# Minibinder swaps against TsaE

The starting design is an 82-residue helical minibinder that lies across a strand and the neighboring loops and helices of TsaE, a tRNA threonylcarbamoyladenosine biosynthesis protein from a Myxococcales bacterium. All structures and binding effects here are computed, and none has been measured in a laboratory.

Target sequence: MDAPPLEATFDVADEAGTIALARRTAAALRPGDLLLLEGDLGAGKTFFVRALARALGVPEDEPVQSPTFALVHHYPDATPPLVHADVYRLPDPGELVYTDLPEALQEGEAIVVVEWGTAFEDAWPTPALVARIALEGDTARRWELRGRPSLVRAMTAVATGEAL

Starting binder: MSEREEIIEAIDELLEVARKYAEESYNLRRLVKQLEKLKREVENAEEFDKKEWFKRLTILALGYATELISEDVKRILKKYSQ

This is the structural model for those sequences.
Amino acid sequence: MDAPPLEATFDVADEAGTIALARRTAAALRPGDLLLLEGDLGAGKTFFVRALARALGVPEDEPVQSPTFALVHHYPDATPPLVHADVYRLPDPGELVYTDLPEALQEGEAIVVVEWGTAFEDAWPTPALVARIALEGDTARRWELRGRPSLVRAMTAVATGEAL
Amino acid sequence: MSEREEIIEAIDELLEVARKYAEESYNLRRLVKQLEKLKREVENAEEFDKKEWFKRLTILALGYATELISEDVKRILKKYSQ
Repeated sequence: MDAPPLEATFDVADEAGTIALARRTAAALRPGDLLLLEGDLGAGKTFFVRALARALGVPEDEPVQSPTFALVHHYPDATPPLVHADVYRLPDPGELVYTDLPEALQEGEAIVVVEWGTAFEDAWPTPALVARIALEGDTARRWELRGRPSLVRAMTAVATGEAL
Repeated sequence: MSEREEIIEAIDELLEVARKYAEESYNLRRLVKQLEKLKREVENAEEFDKKEWFKRLTILALGYATELISEDVKRILKKYSQ
């Protein structure tokens, strides 16, 4: 019997904290992990993915931007490789088969991060993480996590030393 | 021109654009591979629904297009959207 998902909620004070969170996340990820990210525009999803990409080895001079024009972008230089997707513009989950996301997930070699993917939650295999990021002031962000216990614990360790 | 031939022509125009930069871009190499696969599927389809094939093409092309080819992709898709 697999351990049930762990849930956690914590605040991250600023961008430096988000970078630290991304580094802990990268260290606890496994090849083939699926991350689903939610949050309003400007909540910091793409900033987190950029920080995660750098922690996984994507060079600083390679842009990491929201793939809003392109639905899917591959970063083969990451270790493990990273696939970043934004499915906001897909009208229904049946259209996922027209992308290479199902192939990437089946191969199990890449970290796959999907912005806005919880709208299609039943269409995905079990994610390693579902995260919601909300504005909590000018620079602070509230993170609500549900996922694999080892990953959630690694991520929450960033927050345990931060008092408000 | 048949509806199948229109979709094949759109794929070929997209292939021409994507191949121009494929040596320099992993994501455009992925697009080329996926367009070649789609072309074979269109060529071999027993039943043909242009609306459905054009939707698949649109999602594929926009899904992989980079800033290098984004304007060409939009132009080609608009040309064949009728």

On the binder's second helix, Tyr26 and Asn27 meet the target's His73 to Pro76 stretch, and Arg30 forms salt bridges with target Asp100 and Glu103. The third helix covers the target's Glu95, Tyr98 and Asp100, and its Gly63 makes backbone hydrogen bonds with target Leu71 and Val72. Binder Leu62 and, on the fourth helix, Lys74 rest against target Phe69.

Each step applies swaps to the running best, initially this design, and is compared with it.

## Step 1: K55L, I59D and L62I

With K55L, I59D and L62I together, computed binding goes down. In the starting design, binder Lys55 pairs with target Glu95, Ile59 lies against target Leu90, Glu95 and Tyr98, and Leu62 touches target Phe69. The variant cannot be placed reliably. Losing a positive charge and adding a negative one near Glu95 may cause repulsion, but no swap is isolated. The starting design stays.

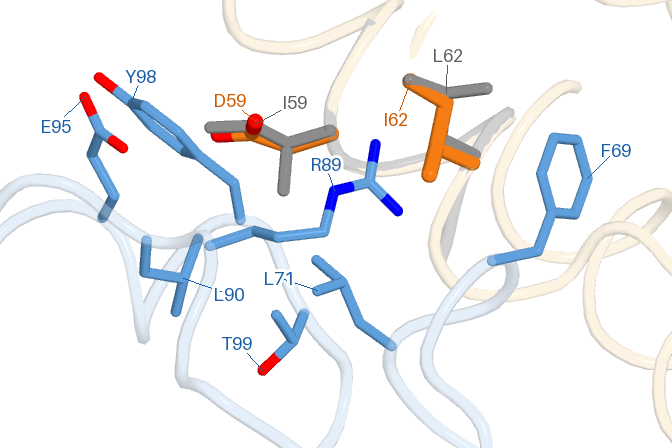
I59D and L62I overlaid on the earlier pose near target Phe69, Leu90, Glu95 and Tyr98, with old side chains gray, new ones orange and target residues blue. Dashes in these pictures mark polar contacts in a single prediction; some don't hold up in repeat predictions, and the text doesn't count them.

## Step 2: Y26F, R56Y and I59V

The calculation disfavors the combination of Y26F, R56Y and I59V. Binder Tyr26 normally leans on target His74 and Pro76, while Arg56 and Ile59 share target Tyr98. The swaps remove a hydroxyl, trade a flexible charge for a ring and shorten a nonpolar side chain. The resulting pose is uncertain, leaving the cause open, and the set is dropped.

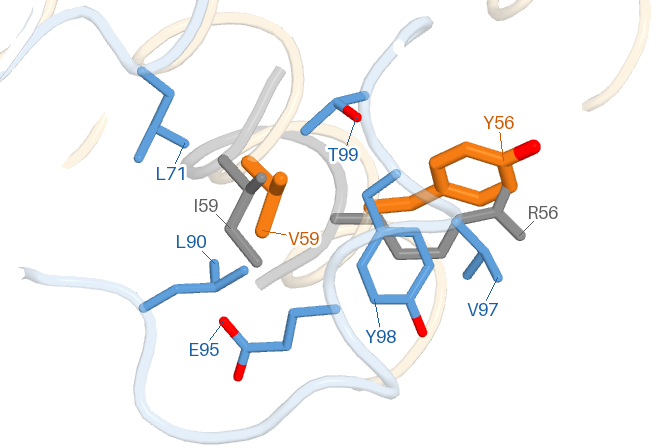
I59V and R56Y near target Leu90, Glu95 and Tyr98.

## Step 3: Y64L

Y64L makes computed binding go up. Binder Tyr64, on the third helix, lay against target Asp100 and hydrogen-bonded to it, whereas leucine has no steady partner here. The binder shifts: its Arg30 gains a hydrogen bond to the backbone of target Val72, and its Thr66 and Glu67 settle on target Ala70. Removing the bulky ring may permit this new seating. The variant becomes the running best.

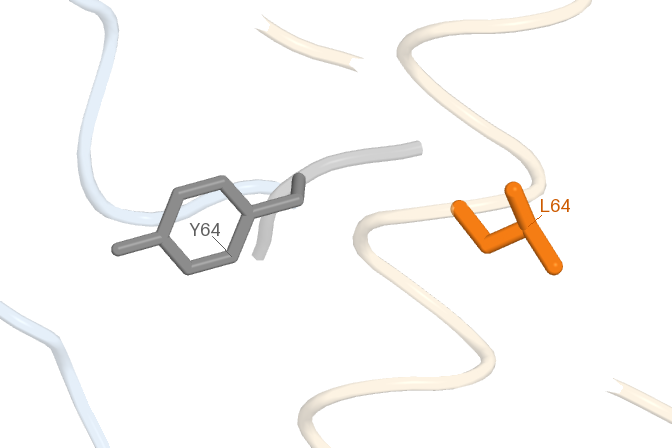
Y64L, with the old binder overlaid on the new pose and no target residue near enough to draw.

## Step 4: K55F

Computed binding goes down with K55F. Binder Lys55 loses its salt bridge to target Glu95, and phenylalanine instead rests on target Pro91 and Glu95. An aromatic ring is probably a poorer neighbor for that carboxylate than lysine, which stays.

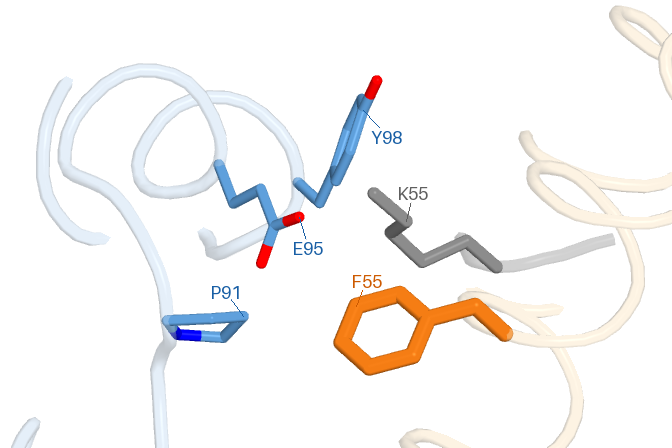
K55F beside target Pro91, Glu95 and Tyr98.

## Step 5: N27S, I59T and T66F

Together, N27S, I59T and T66F are strongly disfavored by the calculation. In the running best, binder Asn27 hydrogen-bonds to target His73 and the His74 backbone, Ile59 touches target Tyr98, and Thr66, in a loop, touches target Ala70. Serine has less reach, threonine is more polar than isoleucine, and phenylalanine needs more room. No dependable pose emerges to tell these effects apart, and none of the swaps is kept.

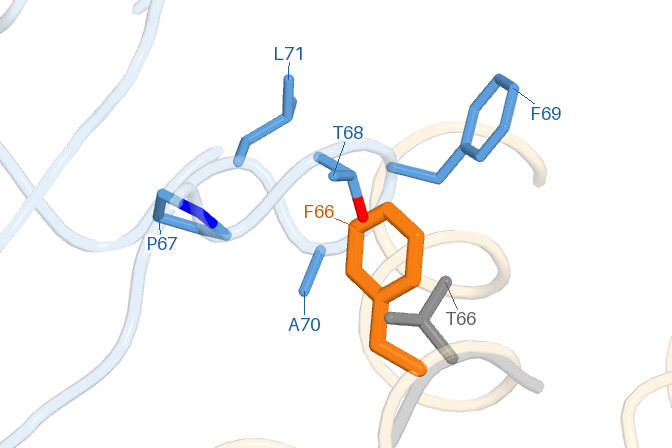
T66F overlaid on the earlier pose near target Phe69, Ala70 and Leu71.

## Step 6: R30K

R30K alone sends computed binding sharply down. Binder Arg30 hydrogen-bonds to the target's Val72 backbone and His74, lies against His74 and forms a salt bridge with Asp100. With lysine, the binder's placement becomes uncertain. Since the charge is preserved, the likely loss is arginine's broad, flat guanidinium group, which can serve several partners at once. Arg30 stays.

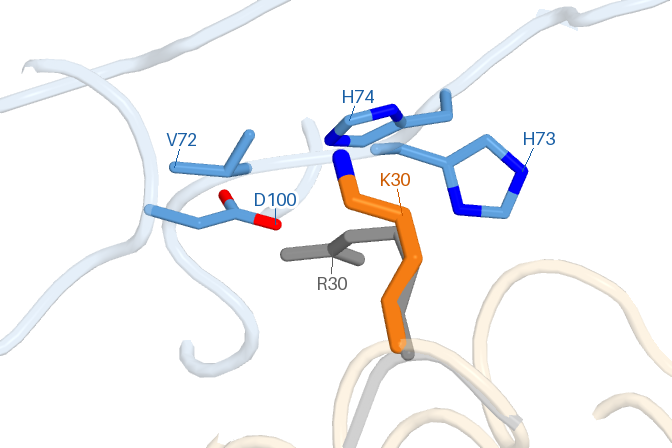
R30K overlaid on the earlier pose among target Val72, His73, His74 and Asp100.

## Step 7: R30S, E52D and E67K

Computed binding goes far down under R30S, E52D and E67K. Serine is too short to span binder Arg30's partners. Binder Glu52 only grazes target Tyr98, while Glu67, whose charge is reversed, had touched target Ala70 and hydrogen-bonded to His73. The model finds no convincing arrangement. Losing arginine could be enough, given step 6, but the other swaps may contribute. The set is discarded.

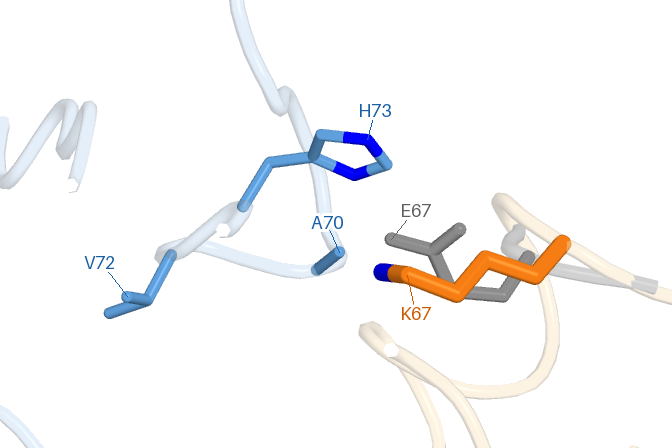
E67K overlaid on the earlier pose near target Ala70, Val72 and His73.

## Step 8: R30Q, E67V and K74E

The calculation heavily disfavors R30Q, E67V and K74E as a group. Glutamine cannot replace binder Arg30's salt bridge to target Asp100, and valine cannot make Glu67's hydrogen bond to target His73. Binder Lys74, now touching target Pro63, changes sign. The pose is again unreliable, consistent with a need for Arg30 without isolating it. The running best is unchanged.

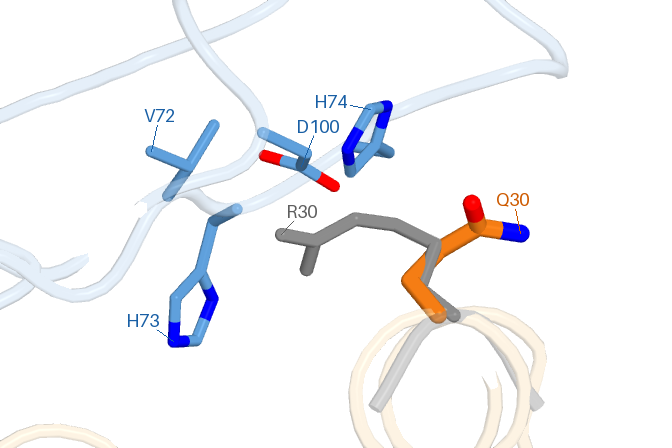
R30Q near target Val72, His73, His74 and Asp100.

## Step 9: Y26R

With Y26R, computed binding goes down steeply. Binder Tyr26 sets its ring against target His74 and Pro76, and the arginine variant has no well-defined pose. A rigid aromatic face probably suits these two rings better than a flexible, charged chain. Tyrosine is retained.

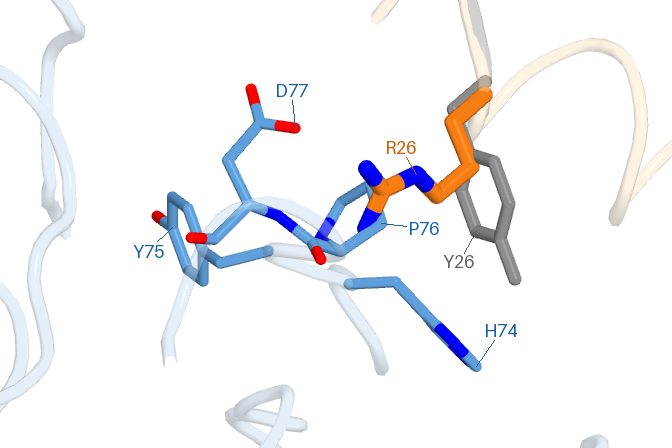
Y26R overlaid on the earlier pose near target His74, Tyr75, Pro76 and Asp77.

## Step 10: S70L

With S70L, computed binding goes up steeply. Binder Ser70, on the fourth helix, had no lasting target contact, but leucine reaches target Phe69, plausibly shielding its nonpolar ring from water.

The binder also shifts. Its Arg30 gains a salt bridge to target Glu107, and its Lys33 pairs with target Glu103 and Glu107. Arg30 loses its bond to the target's Val72 backbone, while binder Leu62 and Thr66 loosen from target Phe69 and Ala70. The gain may reflect both the new packing and the new charge pairs. This is now the running best.

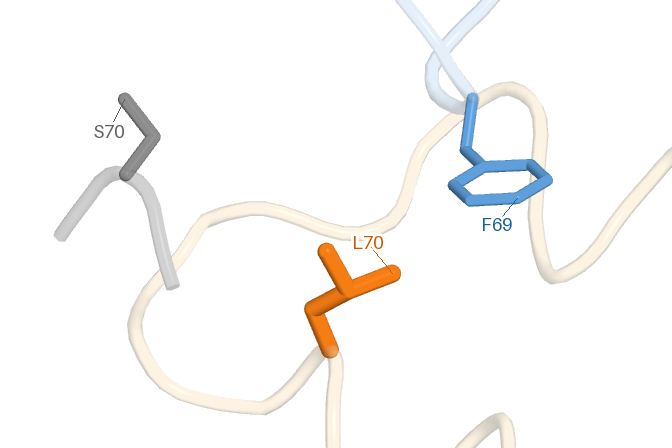
S70L beside target Phe69, with the old binder overlaid on the new pose.

## Step 11: Q34L, F54H and L62K

Combining Q34L, F54H and L62K is disfavored by the calculation. Binder Gln34 hydrogen-bonded to target Asp100 and Glu103, whereas leucine only rests against target Thr99 and Asp100. Binder position 54 stays clear of the target, and Lys62 contacts target Phe69, which Leu62 merely brushed.

The pose moves, bringing binder Thr66 and Glu67 onto target Ala70 and bonding Glu67 to target His73, but breaking the salt bridges gained in step 10. Those polar losses may explain the decline, though no swap can be singled out. All are dropped.

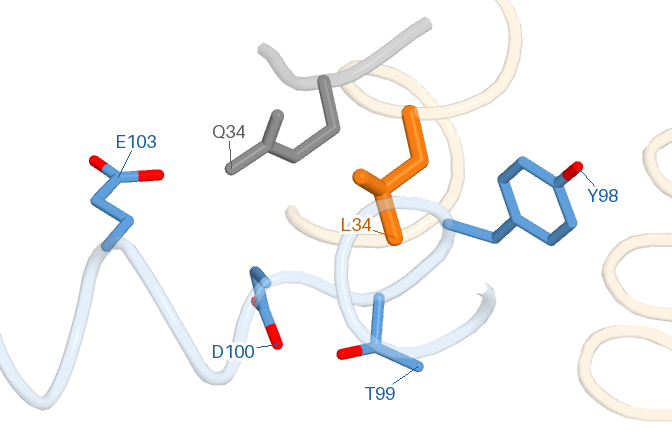
Q34L near target Thr99, Asp100 and Glu103.

## Step 12: L28A, L62K and K74E

Combining L28A, L62K and K74E is favored by the calculation. Binder position 28 has no steady target contact either way, and Lys62, like Leu62, only skims target Phe69, Ala70 and Leu71. Glu74 gives up Lys74's contact with target Phe69. Elsewhere, binder Arg30 gains packing against target Asp100, while Lys55 loses target Glu95 and Ile59 loses target Leu90. The contacts do not clearly explain the gain. All three swaps enter the running best, with none individually credited.

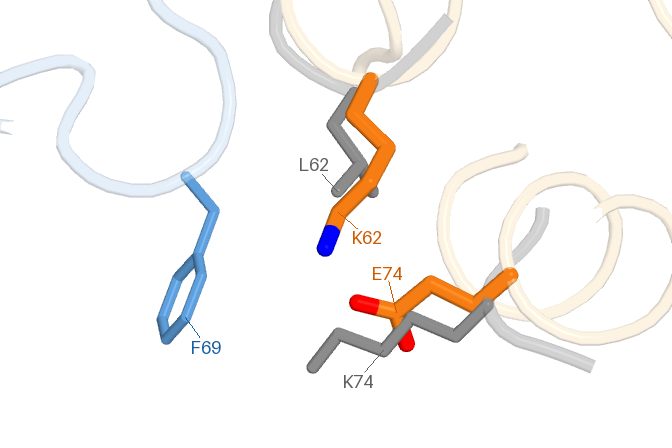
L62K and K74E near target Phe69.

## Step 13: E41Q

E41Q leaves computed binding about level. Neither side chain at this position on the binder's second helix steadily touches the target, so the charge appears to matter little. Glu41 stays.

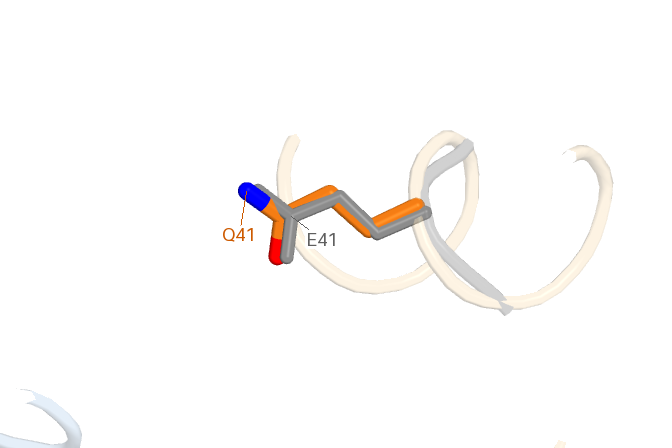
E41Q, with no target residue close enough to show.

## Step 14: N27H

Computed binding goes down when N27H is introduced. The binder's new histidine still lies against target His73 and His74 and bonds to the His74 backbone, but lacks Asn27's hydrogen bond to His73. Binder Leu64 also loses a contact it had acquired with target Val72, although Lys55 regains target Glu95. Asparagine's compact amide seems better shaped to make both bonds, and it is kept.

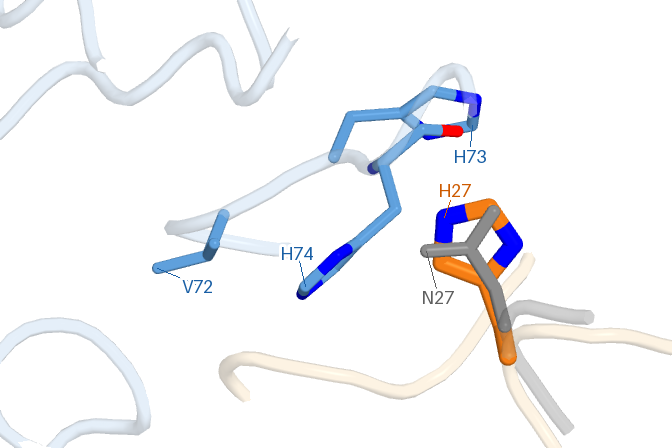
N27H against target Val72, His73 and His74.

## Step 15: K78E

The calculation is essentially indifferent to K78E. This position on the binder's fourth helix stays off the interface with either charge. Binder Lys55 recovers its salt bridge to target Glu95 without a net benefit, and the swap is not adopted.

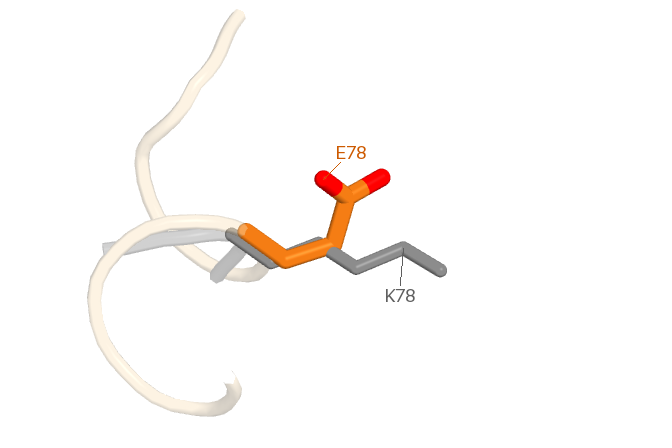
K78E, with no target residue within drawing range.

## Step 16: E52I

After E52I, computed binding holds roughly steady. Binder Glu52 touches and hydrogen-bonds to target Tyr98, whereas isoleucine scarcely reaches it. The bridge from binder Lys55 to target Glu95 returns, so either the changes offset each other or both matter little. Glu52 remains.

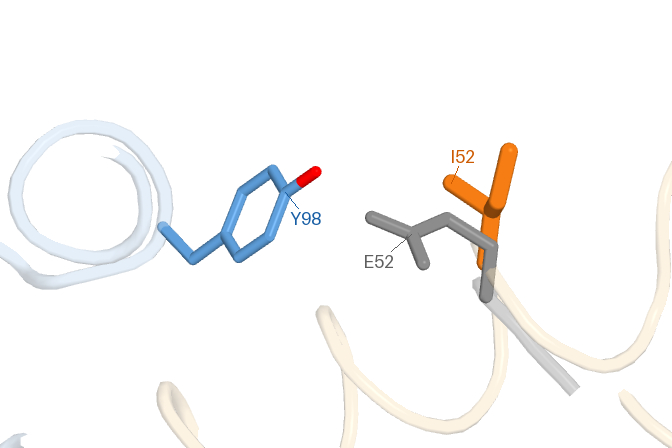
E52I beside target Tyr98.

## Step 17: E52L

E52L produces no clear change in computed binding. Leucine likewise gives up binder Glu52's hydrogen bond and just brushes target Tyr98, while binder Lys55 again pairs with target Glu95. Neither nonpolar shape seems to find useful packing here, and the running best stands.

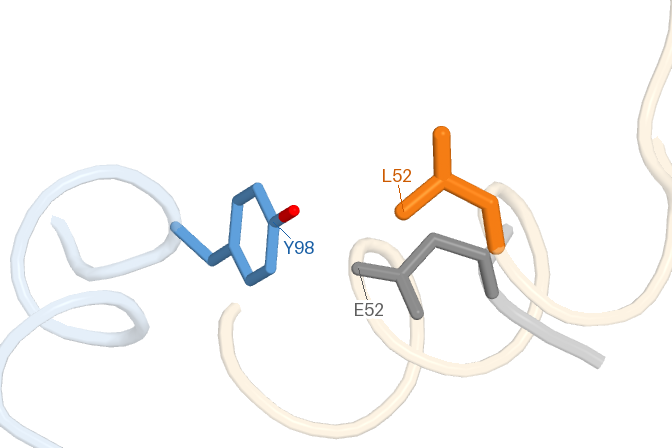
E52L beside target Tyr98.

## Step 18: N27L

N27L is strongly disfavored by the calculation. Leucine is close to asparagine in size, but its side chain cannot hydrogen-bond as binder Asn27 does at target His73 and His74, and the pose is no longer trustworthy. Together with N27H, this suggests that the site needs precisely placed polar groups. Asn27 stays.

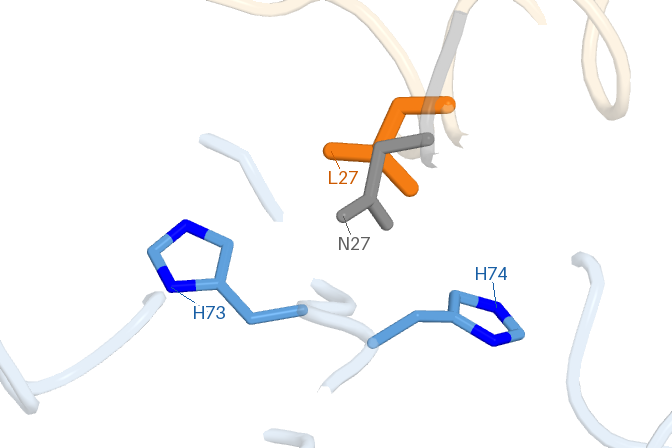
N27L beside target His73 and His74.

## The resulting design

The best design overall comes from step 12 and carries L28A, L62K, Y64L, S70L and K74E. Its computed binding is far above that of the starting design, and its interface is predicted with confidence.

Final binder: MSEREEIIEAIDELLEVARKYAEESYNARRLVKQLEKLKREVENAEEFDKKEWFKRLTILAKGLATELILEDVERILKKYSQ

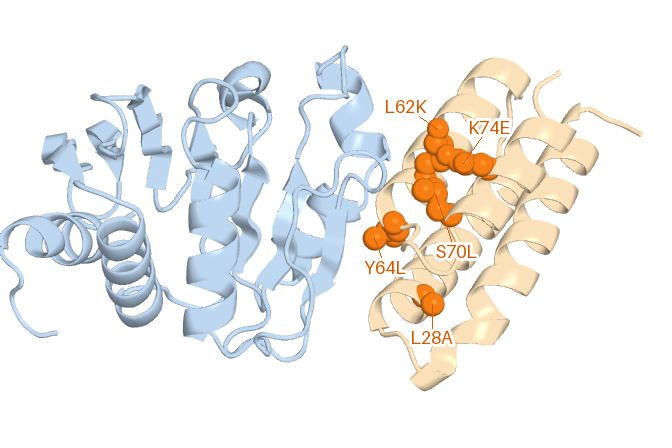
The whole final complex, with the target pale blue, the binder pale orange and side chains that differ from the start as orange spheres.

## What the predictions favor against TsaE

At the target's His73 to Pro76 stretch, the predictions favor an aromatic ring at binder position 26 and asparagine's hydrogen-bonding amide at 27. Position 30 calls for arginine, which links target His74 to Asp100 and Glu107. Beside it, binder Lys33 and Lys37 supply positive charge and Gln34 a hydrogen bond to the target's acidic Asp100, Glu103 and Glu107 patch.

Binder Gly63 pairs with the backbone of target Leu71 and Val72. Leucine is favored over tyrosine at binder position 64, where it ends up against target Val72 and Asp100. It is also strongly favored over serine at 70, where it reaches target Phe69 when introduced, although that contact is not among the final model's main ones. Binder Arg56 and Ile59 cover target Tyr98, but their individual importance is untested. Binder positions 41, 52 and 78 tolerate the swaps tried.

The predictions argue against replacing binder Arg30, even with lysine, and against histidine or leucine at 27, arginine at 26 and phenylalanine at 55.